# An antibody Fv against a polymorphic toxin domain

The surface covered by this antibody Fv combines a lysine-rich helix, the loop that follows it, and neighboring strands and loops bearing charged and aromatic side chains. It belongs to a polymorphic toxin type 50 domain-containing protein from Weizmannia acidilactici.

Target sequence: MRNKIKNGVITTNINPEKQARHIYGNPSYEAYKNKLEKKGIHGLSYIIISQEEAQKLVKKYAGTGRIWLNGLKFANKETILNNEQKIGYYVDIEGNHILTSVFDIRYSKTGVHIFPTKGDG

Starting Fv: VH: QVQLVQSGGGLVQPGGSLRVSCAASGFALSDYSMDWVRQAPGKGFEWVGRSQLNGDRWTTEYAASVRGRFTISRHTSEDLLYLELNTVKTEDTAVYFCARARPTDEDPYYNVGPLEIWGQGTMVTVSS VL: DIQMTQSPSSVSASVGDRVIITCRASQGIDDELAWYQQKPGRAPRLLIYDAKNLQSGVPSRFSGRGSGTEFTLTINSLQPEDFATYYCQQDDSFPWTFGGGTKVEIK

This is the structural model for those sequences.
């Protein structure tokens, strides 16, 4: 799996539409947050860095973090625990906004996006 | 292969209790939101409830008709989902289905889609 | 709660026919609509999600259209295995709600 990420078999290019849903103040963030709340999901984490800065972090760290699996299959998720730059806020179920440098890389066929997290998976 | 195998069910008197079980195979239950849906004989469907991941913990939503009487629980290390029916009424008579929610294509981190894998159903009859 | 009204309640059709089933939501649900097929004594099968997307393994003769409050399921060139009851379901907001069903019968 790490080799497929590093060799470019799995794309590491940010999908701008997916990333926009995790940018505070973006209309896509508000729309996605409201959609999730109607389905009982509370709290939507967001970045405070630009998409260009996010792309640099993905290129720097992709394939180096904790790879998540469902059984033997890649779960399309990698957690980056050793980034020092504060990148955004994890929003918990109680509505607290927690500044963090820890993030997930979420993989898909149409590109990746990053998602601030607590790092406990 | 991915499947949901149900067990339990049967006849129960009004005011009684019953547990229906749902066993997952071919996938880890801890990775998916799970629903219970019921179908009264000769009728359409009524959603009963959903157990879903909310941040770092499981939360449960219930239909108003069953809230306070039914409980959804997980034994994720054994890939088992339960529906406990308490204080049952005759209108609770139905086939009860467990189902796995589809992850959304846009962000599969949130499993908030419709029901892609269904168990075979378990009949619960509430009668004197 | 979002009410889902399905029509017709039943339709008689022959193999090869085109069948159209309509589902109306009592308020806007964007594209958050699923279609299920159910045969007697069996669990439902997901056919369509997000109004128009085919679930994996579903034949291409099934298609979905619509957004907002009006939705259709179309079966092009009905096959013998398509005689069943069809249900729409909104997954826009809790509680999930289903249409009353459309029974497709052999003529």

Every structure and every verdict on binding here comes from computation, not experiment. The prefixes H: and L: mark the antibody's heavy and light chains, each numbered sequentially, and unprefixed residues belong to the target. Each mutant is built on and compared with the parent, the best design so far.

## H:Tyr110→Lys + L:Asp92→Ser

This mutant ranks level with the parent, which is kept. In CDR-H3, H:Tyr110 lies against Tyr32, Leu36, Ile41 and Leu44, whereas lysine finds no lasting partner. Serine in CDR-L3 gives up the salt bridge to Lys38, and H:Tyr109 leaves Arg106 and Phe115. The contacts do not explain why these losses cost so little.

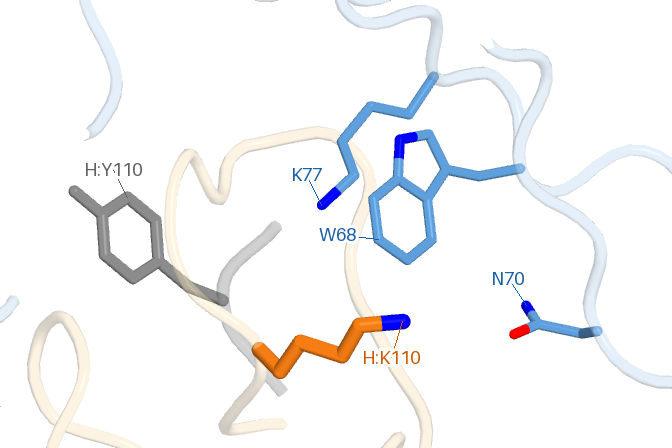
H:Tyr110→Lys near Trp68, Asn70 and Lys77, with the old binder laid onto the new pose, the old side chain gray, the new one orange and target residues blue. Each close-up shows one of several predicted models, with close polar atoms joined by dashes; the discussion ignores those that don't recur across predictions.

## H:Asp31→Lys + H:Tyr109→Phe

Predicted binding is essentially unchanged, and neither replacement is kept. H:31, in CDR-H1, only brushes the target as either aspartate or lysine. Phenylalanine at H:109 loses the tyrosine's packing on Arg106 and Phe115, suggesting that this aromatic contact contributes little.

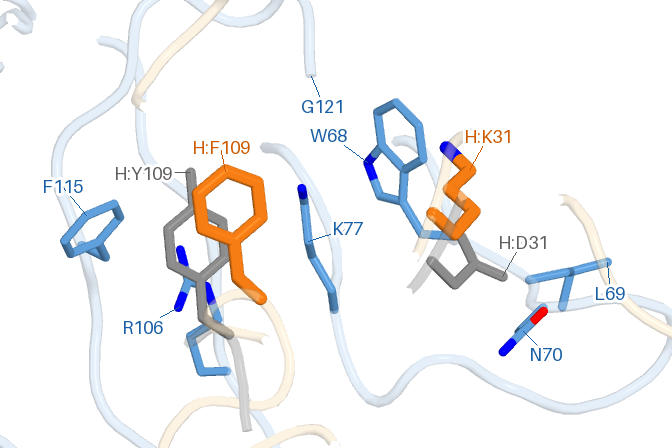
H:Tyr109→Phe and H:Asp31→Lys, shown with Trp68, Asn70, Lys77, Arg106 and Phe115.

## H:Asn54→Ala + H:Asp107→Pro + L:Asp92→Glu

The mutant ranks lower and is set aside. Alanine in CDR-H2 cannot make the asparagine's hydrogen bonds to the backbone of Gly40 and His42. Proline at H:107 packs on Arg106, His113 and Phe115, but lacks the carboxylate that bonded to His22 and Tyr32. Since L:Glu92 preserves the Lys38 salt bridge, the heavy-chain changes are the likelier cause.

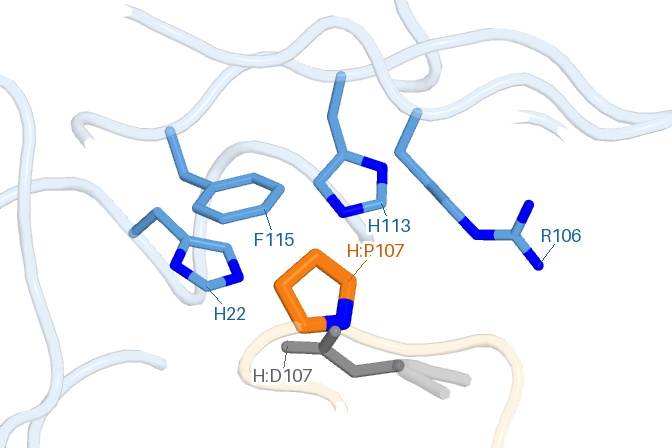
H:Asp107→Pro with His22, Arg106, His113 and Phe115, the old binder laid onto the new pose.

## H:Asn54→Ser + H:Asp56→Asn + H:Tyr110→Phe + L:Phe94→Ala

These four replacements give a poorer predicted binder, so the parent stays. H:Ser54 keeps the bonds to Gly40 and His42 but no longer packs on Ile41 and Ile93. Neutral H:Asn56 loses the Lys118 salt bridge, H:Phe110 has no stable contact, and L:Ala94 surrenders both a backbone bond to Lys38 and packing on Lys39 and Gly40. The damage is too widespread to assign to one change.

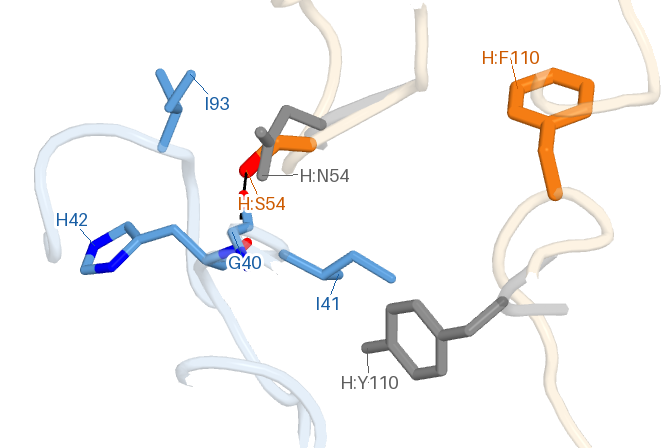
H:Tyr110→Phe and H:Asn54→Ser with Gly40, Ile41, His42 and Ile93, the old binder laid onto the new pose.

## H:Asp31→Leu + H:Pro108→Asp

Predicted binding is improved, and this mutant becomes the parent. Where proline only grazed Arg106, H:Asp108 bonds to it through the backbone and takes over the Tyr32 hydrogen bond from H:Asp107. Salt bridges appear from H:Asp107 to Lys18 and from H:Asp105 to Arg21. In CDR-H1, leucine packs on Asn70, which also gains a bond from the H:Ala28 backbone. Either loop could account for the gain.

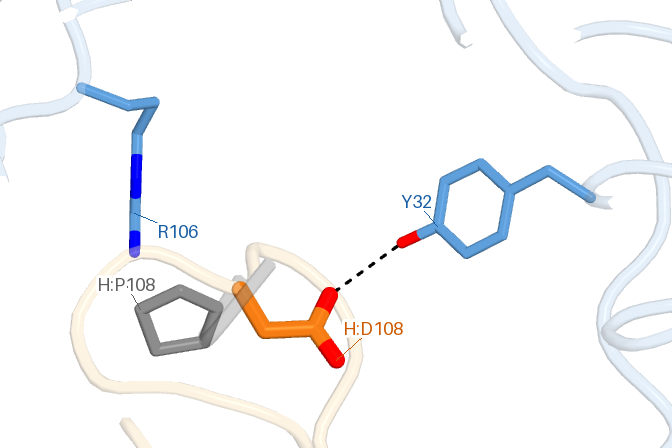
H:Pro108→Asp beside Tyr32 and Arg106.

## H:Tyr32→Lys + H:Asp107→Asn + H:Tyr110→Leu + L:Asp91→Gln

This combination ranks worse and is dropped. H:Lys32 loses the tyrosine's hydrogen bond to Asn70, and H:Leu110 reaches only Leu36 and Ile41 of the hydrophobic patch. The amides at H:107 and L:91 still make hydrogen bonds, but cannot form the aspartates' salt bridges to Lys18 and Lys39. Removing negative charge opposite so basic a surface plausibly contributes.

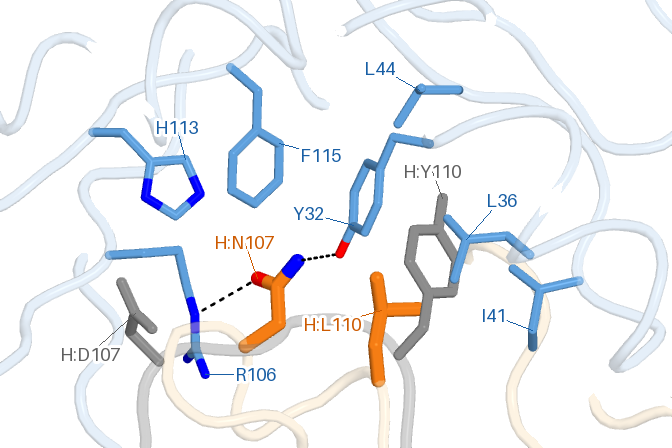
H:Asp107→Asn and H:Tyr110→Leu among Tyr32, Leu36, Ile41, Leu44, Arg106 and Phe115.

## H:Ala28→Ser + H:Gln52→Ala + H:Asp107→Trp

Predicted binding is reduced, leaving the parent in place. H:Ser28 adds a hydrogen bond to the Gly71 backbone, but H:Ala52, in CDR-H2, gives up the glutamine's bond to the Lys39 backbone and most of its contact with Ile41. Tryptophan packs on Lys18, Tyr107 and Ser108 much as aspartate did, without the salt bridge. The lost polar contacts appear to outweigh the new one.

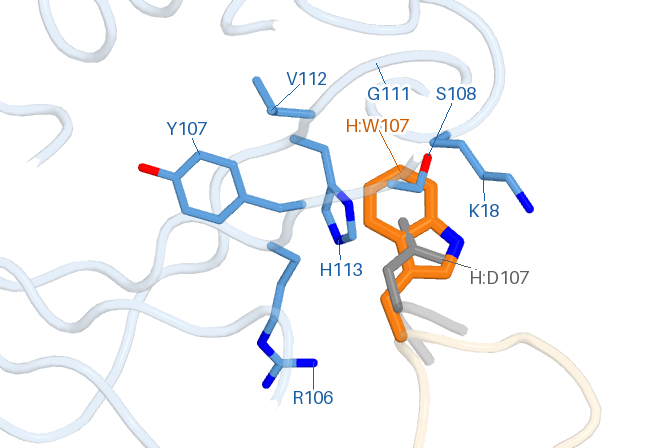
H:Asp107→Trp with Lys18, Arg106, Tyr107, Ser108 and His113.

## H:Gly55→Ser + H:Glu106→Trp

The pair ranks about the same as the parent and is not adopted. Serine in CDR-H2 bonds to Tyr90 and the Val91 backbone, where glycine had almost no contact. H:Trp106 trades the glutamate's contacts with Asn76, Ser108 and Lys109 for packing on Tyr32, Lys35, Leu36 and Lys39. CDR-H3 meanwhile loses its Arg21 salt bridge, so gains and losses may cancel.

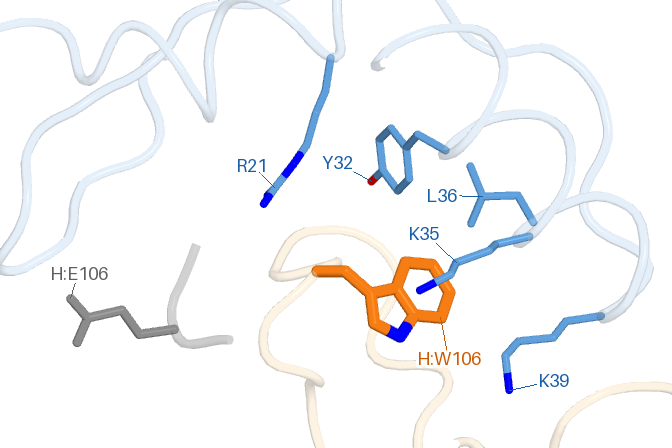
H:Glu106→Trp with Arg21, Tyr32, Lys35, Leu36 and Lys39, the old binder laid onto the new pose.

## H:Glu106→Asp + H:Asp108→Glu + L:Ser93→Ala

Predicted binding holds steady, and the parent is retained. The shorter H:Asp106 loses hold of the target, the longer H:Glu108 keeps its backbone bond to Arg106 but not its bond to Tyr32, and L:Ala93 draws back from Lys38. The loop's charge is conserved, which may matter more here than these individual contacts.

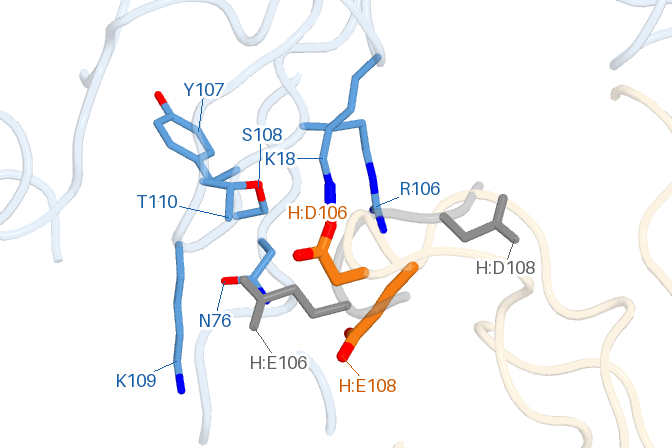
H:Glu106→Asp and H:Asp108→Glu near Lys18, Asn76, Arg106, Ser108 and Lys109.

## H:Thr104→Ser + H:Tyr109→Asp + H:Val112→Leu + L:Phe94→Leu

This mutant ranks higher, and all four replacements pass into the new parent. H:Asp109 exchanges packing on Phe115 for salt bridges to Lys77 and Arg106, although it lies near the like-charged Asp104. H:Leu112 and L:Leu94 preserve their predecessors' backbone bonds to Lys39 and Lys38, respectively, and H:104 has little contact before or after. Salt bridges to Lys18 and Arg21 lapse. The new charge pairing is the likeliest source of the gain, though it is not tested alone.

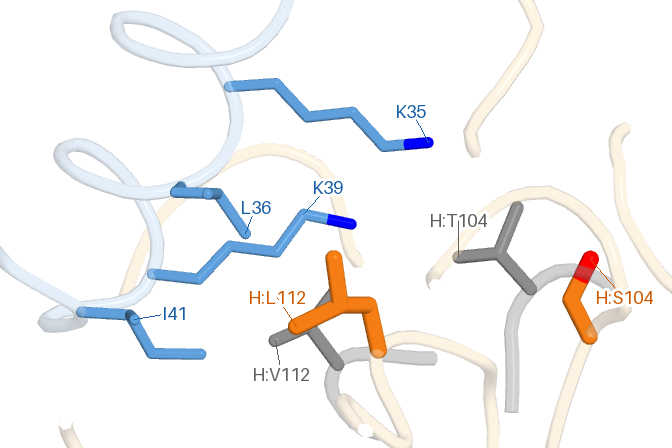
H:Val112→Leu and H:Thr104→Ser with Lys35, Leu36, Lys39 and Ile41.

## H:Asp107→Thr + H:Asp109→Tyr + L:Leu94→Tyr

The result is a poorer predicted binder, which is discarded. H:Thr107 rests on His113 and loses the salt bridge that aspartate now makes with Lys35. Tyrosine at H:109 returns to Arg106 and Phe115 at the cost of both salt bridges, while L:Tyr94 swaps the backbone bond to Lys38 for a bond to the Lys39 backbone. The outcome fits a preference for acidic side chains in CDR-H3.

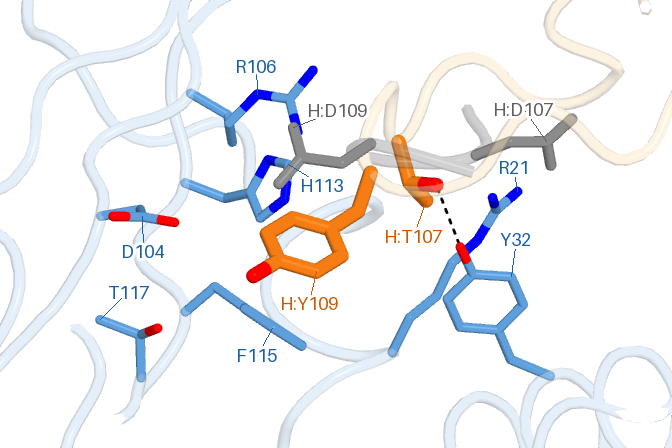
H:Asp109→Tyr and H:Asp107→Thr near Tyr32, Asp104, Arg106, His113 and Phe115.

## H:Gly55→Pro + H:Pro103→Asp + L:Asp91→Tyr

The mutant ranks better and takes over as parent. H:Pro55 packs against His42, Gly43, Tyr90 and Asp92, with a backbone bond to Tyr90, while neighboring H:Asp56 moves from Lys118 to Ile93. H:103 makes no lasting contact as either residue, and L:Tyr91 keeps the backbone bond to Lys39. Proline may help by filling space and stiffening CDR-H2, although its share cannot be separated from the others.

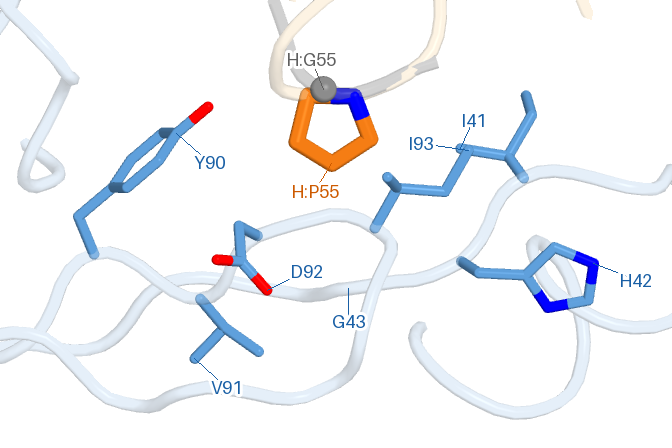
H:Gly55→Pro among His42, Gly43, Tyr90, Asp92 and Ile93.

## H:Asp56→Ala + H:Arg57→Leu + L:Ser93→Gln

These replacements rank lower and are not carried forward. H:Ala56 removes a charge close to Asp92 and Glu94, but also loses the backbone bond to Tyr90. H:Leu57 still packs on Ile93 without the arginine's salt bridge to Glu94, and L:Gln93 touches Lys38 as serine did. This acidic corner of the target probably favors a positive partner.

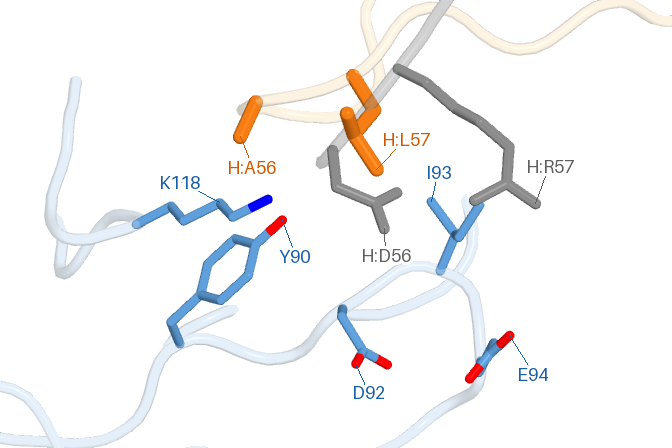
H:Asp56→Ala and H:Arg57→Leu with Tyr90, Asp92, Ile93, Glu94 and Lys118.

## H:Asp109→Asn + L:Tyr91→Gly + L:Leu94→Val

Predicted binding is reduced, so the parent stands. Asparagine resembles aspartate in shape, yet without the charge it scarcely reaches Lys77 and Arg106. Both smaller CDR-L3 residues retain their backbone bonds, though H:Leu112 slips off Lys35 and Leu36. The lost salt bridges are a likely cause, and looser packing may add to it.

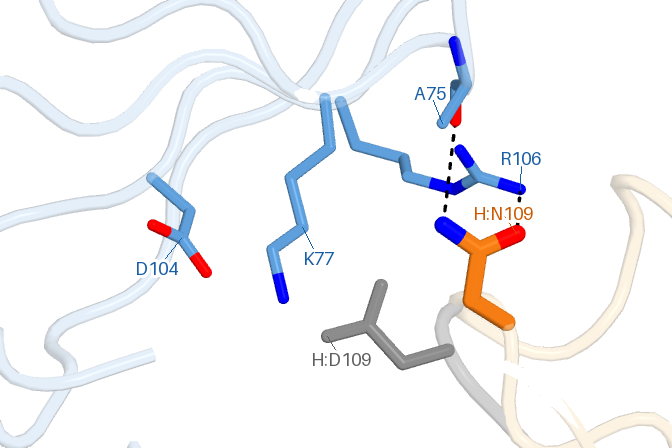
H:Asp109→Asn near Ala75, Lys77, Asp104 and Arg106.

## The best design and what the target favors

The best design is the mutant that introduced H:Pro55, H:Asp103 and L:Tyr91. It also inherits H:Leu31, H:Ser104, H:Asp108, H:Asp109, H:Leu112 and L:Leu94. It ranks far higher than the starting Fv, and its interface is predicted with confidence.

Final Fv: VH: QVQLVQSGGGLVQPGGSLRVSCAASGFALSLYSMDWVRQAPGKGFEWVGRSQLNPDRWTTEYAASVRGRFTISRHTSEDLLYLELNTVKTEDTAVYFCARARDSDEDDDYNLGPLEIWGQGTMVTVSS VL: DIQMTQSPSSVSASVGDRVIITCRASQGIDDELAWYQQKPGRAPRLLIYDAKNLQSGVPSRFSGRGSGTEFTLTINSLQPEDFATYYCQQYDSLPWTFGGGTKVEIK

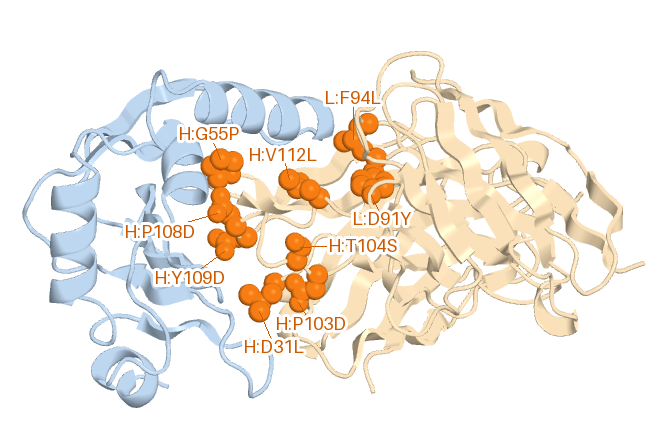
The final complex, with the target pale blue, the binder pale orange and side chains that differ from the start as orange spheres.

The predictions favor an acidic CDR-H3 facing the target's basic residues. H:Glu106 pairs with Lys18, H:Asp107 with Lys35, H:Asp108 with Arg21, and H:Asp109 with Lys77 and Arg106. Several of these partners shift between models, so charge across the loop may count for more than exact pairing. Beside it, H:Tyr110 and H:Leu112 supply nonpolar cover for Leu36 and its neighbors.

In CDR-H2, the models favor amides at H:52 and H:54 to bond with the backbone of Lys39, Gly40 and His42, proline at H:55 against Tyr90, and arginine at H:57 opposite Glu94. H:Leu31 and H:Tyr32 meet Asn70. The light chain holds Lys38 and Lys39 through the acids L:Glu32 and L:Asp92, backbone bonds from L:91 and L:94, and packing by L:Leu94 and L:Trp96.

The changes to avoid, on these predictions, are removing the charge from H:Asp107 or H:Asp109 and trimming H:Gln52, H:Asn54 or the H:Asp56 and H:Arg57 pair. Each occurs only in lower-ranked mutants, though always alongside other replacements.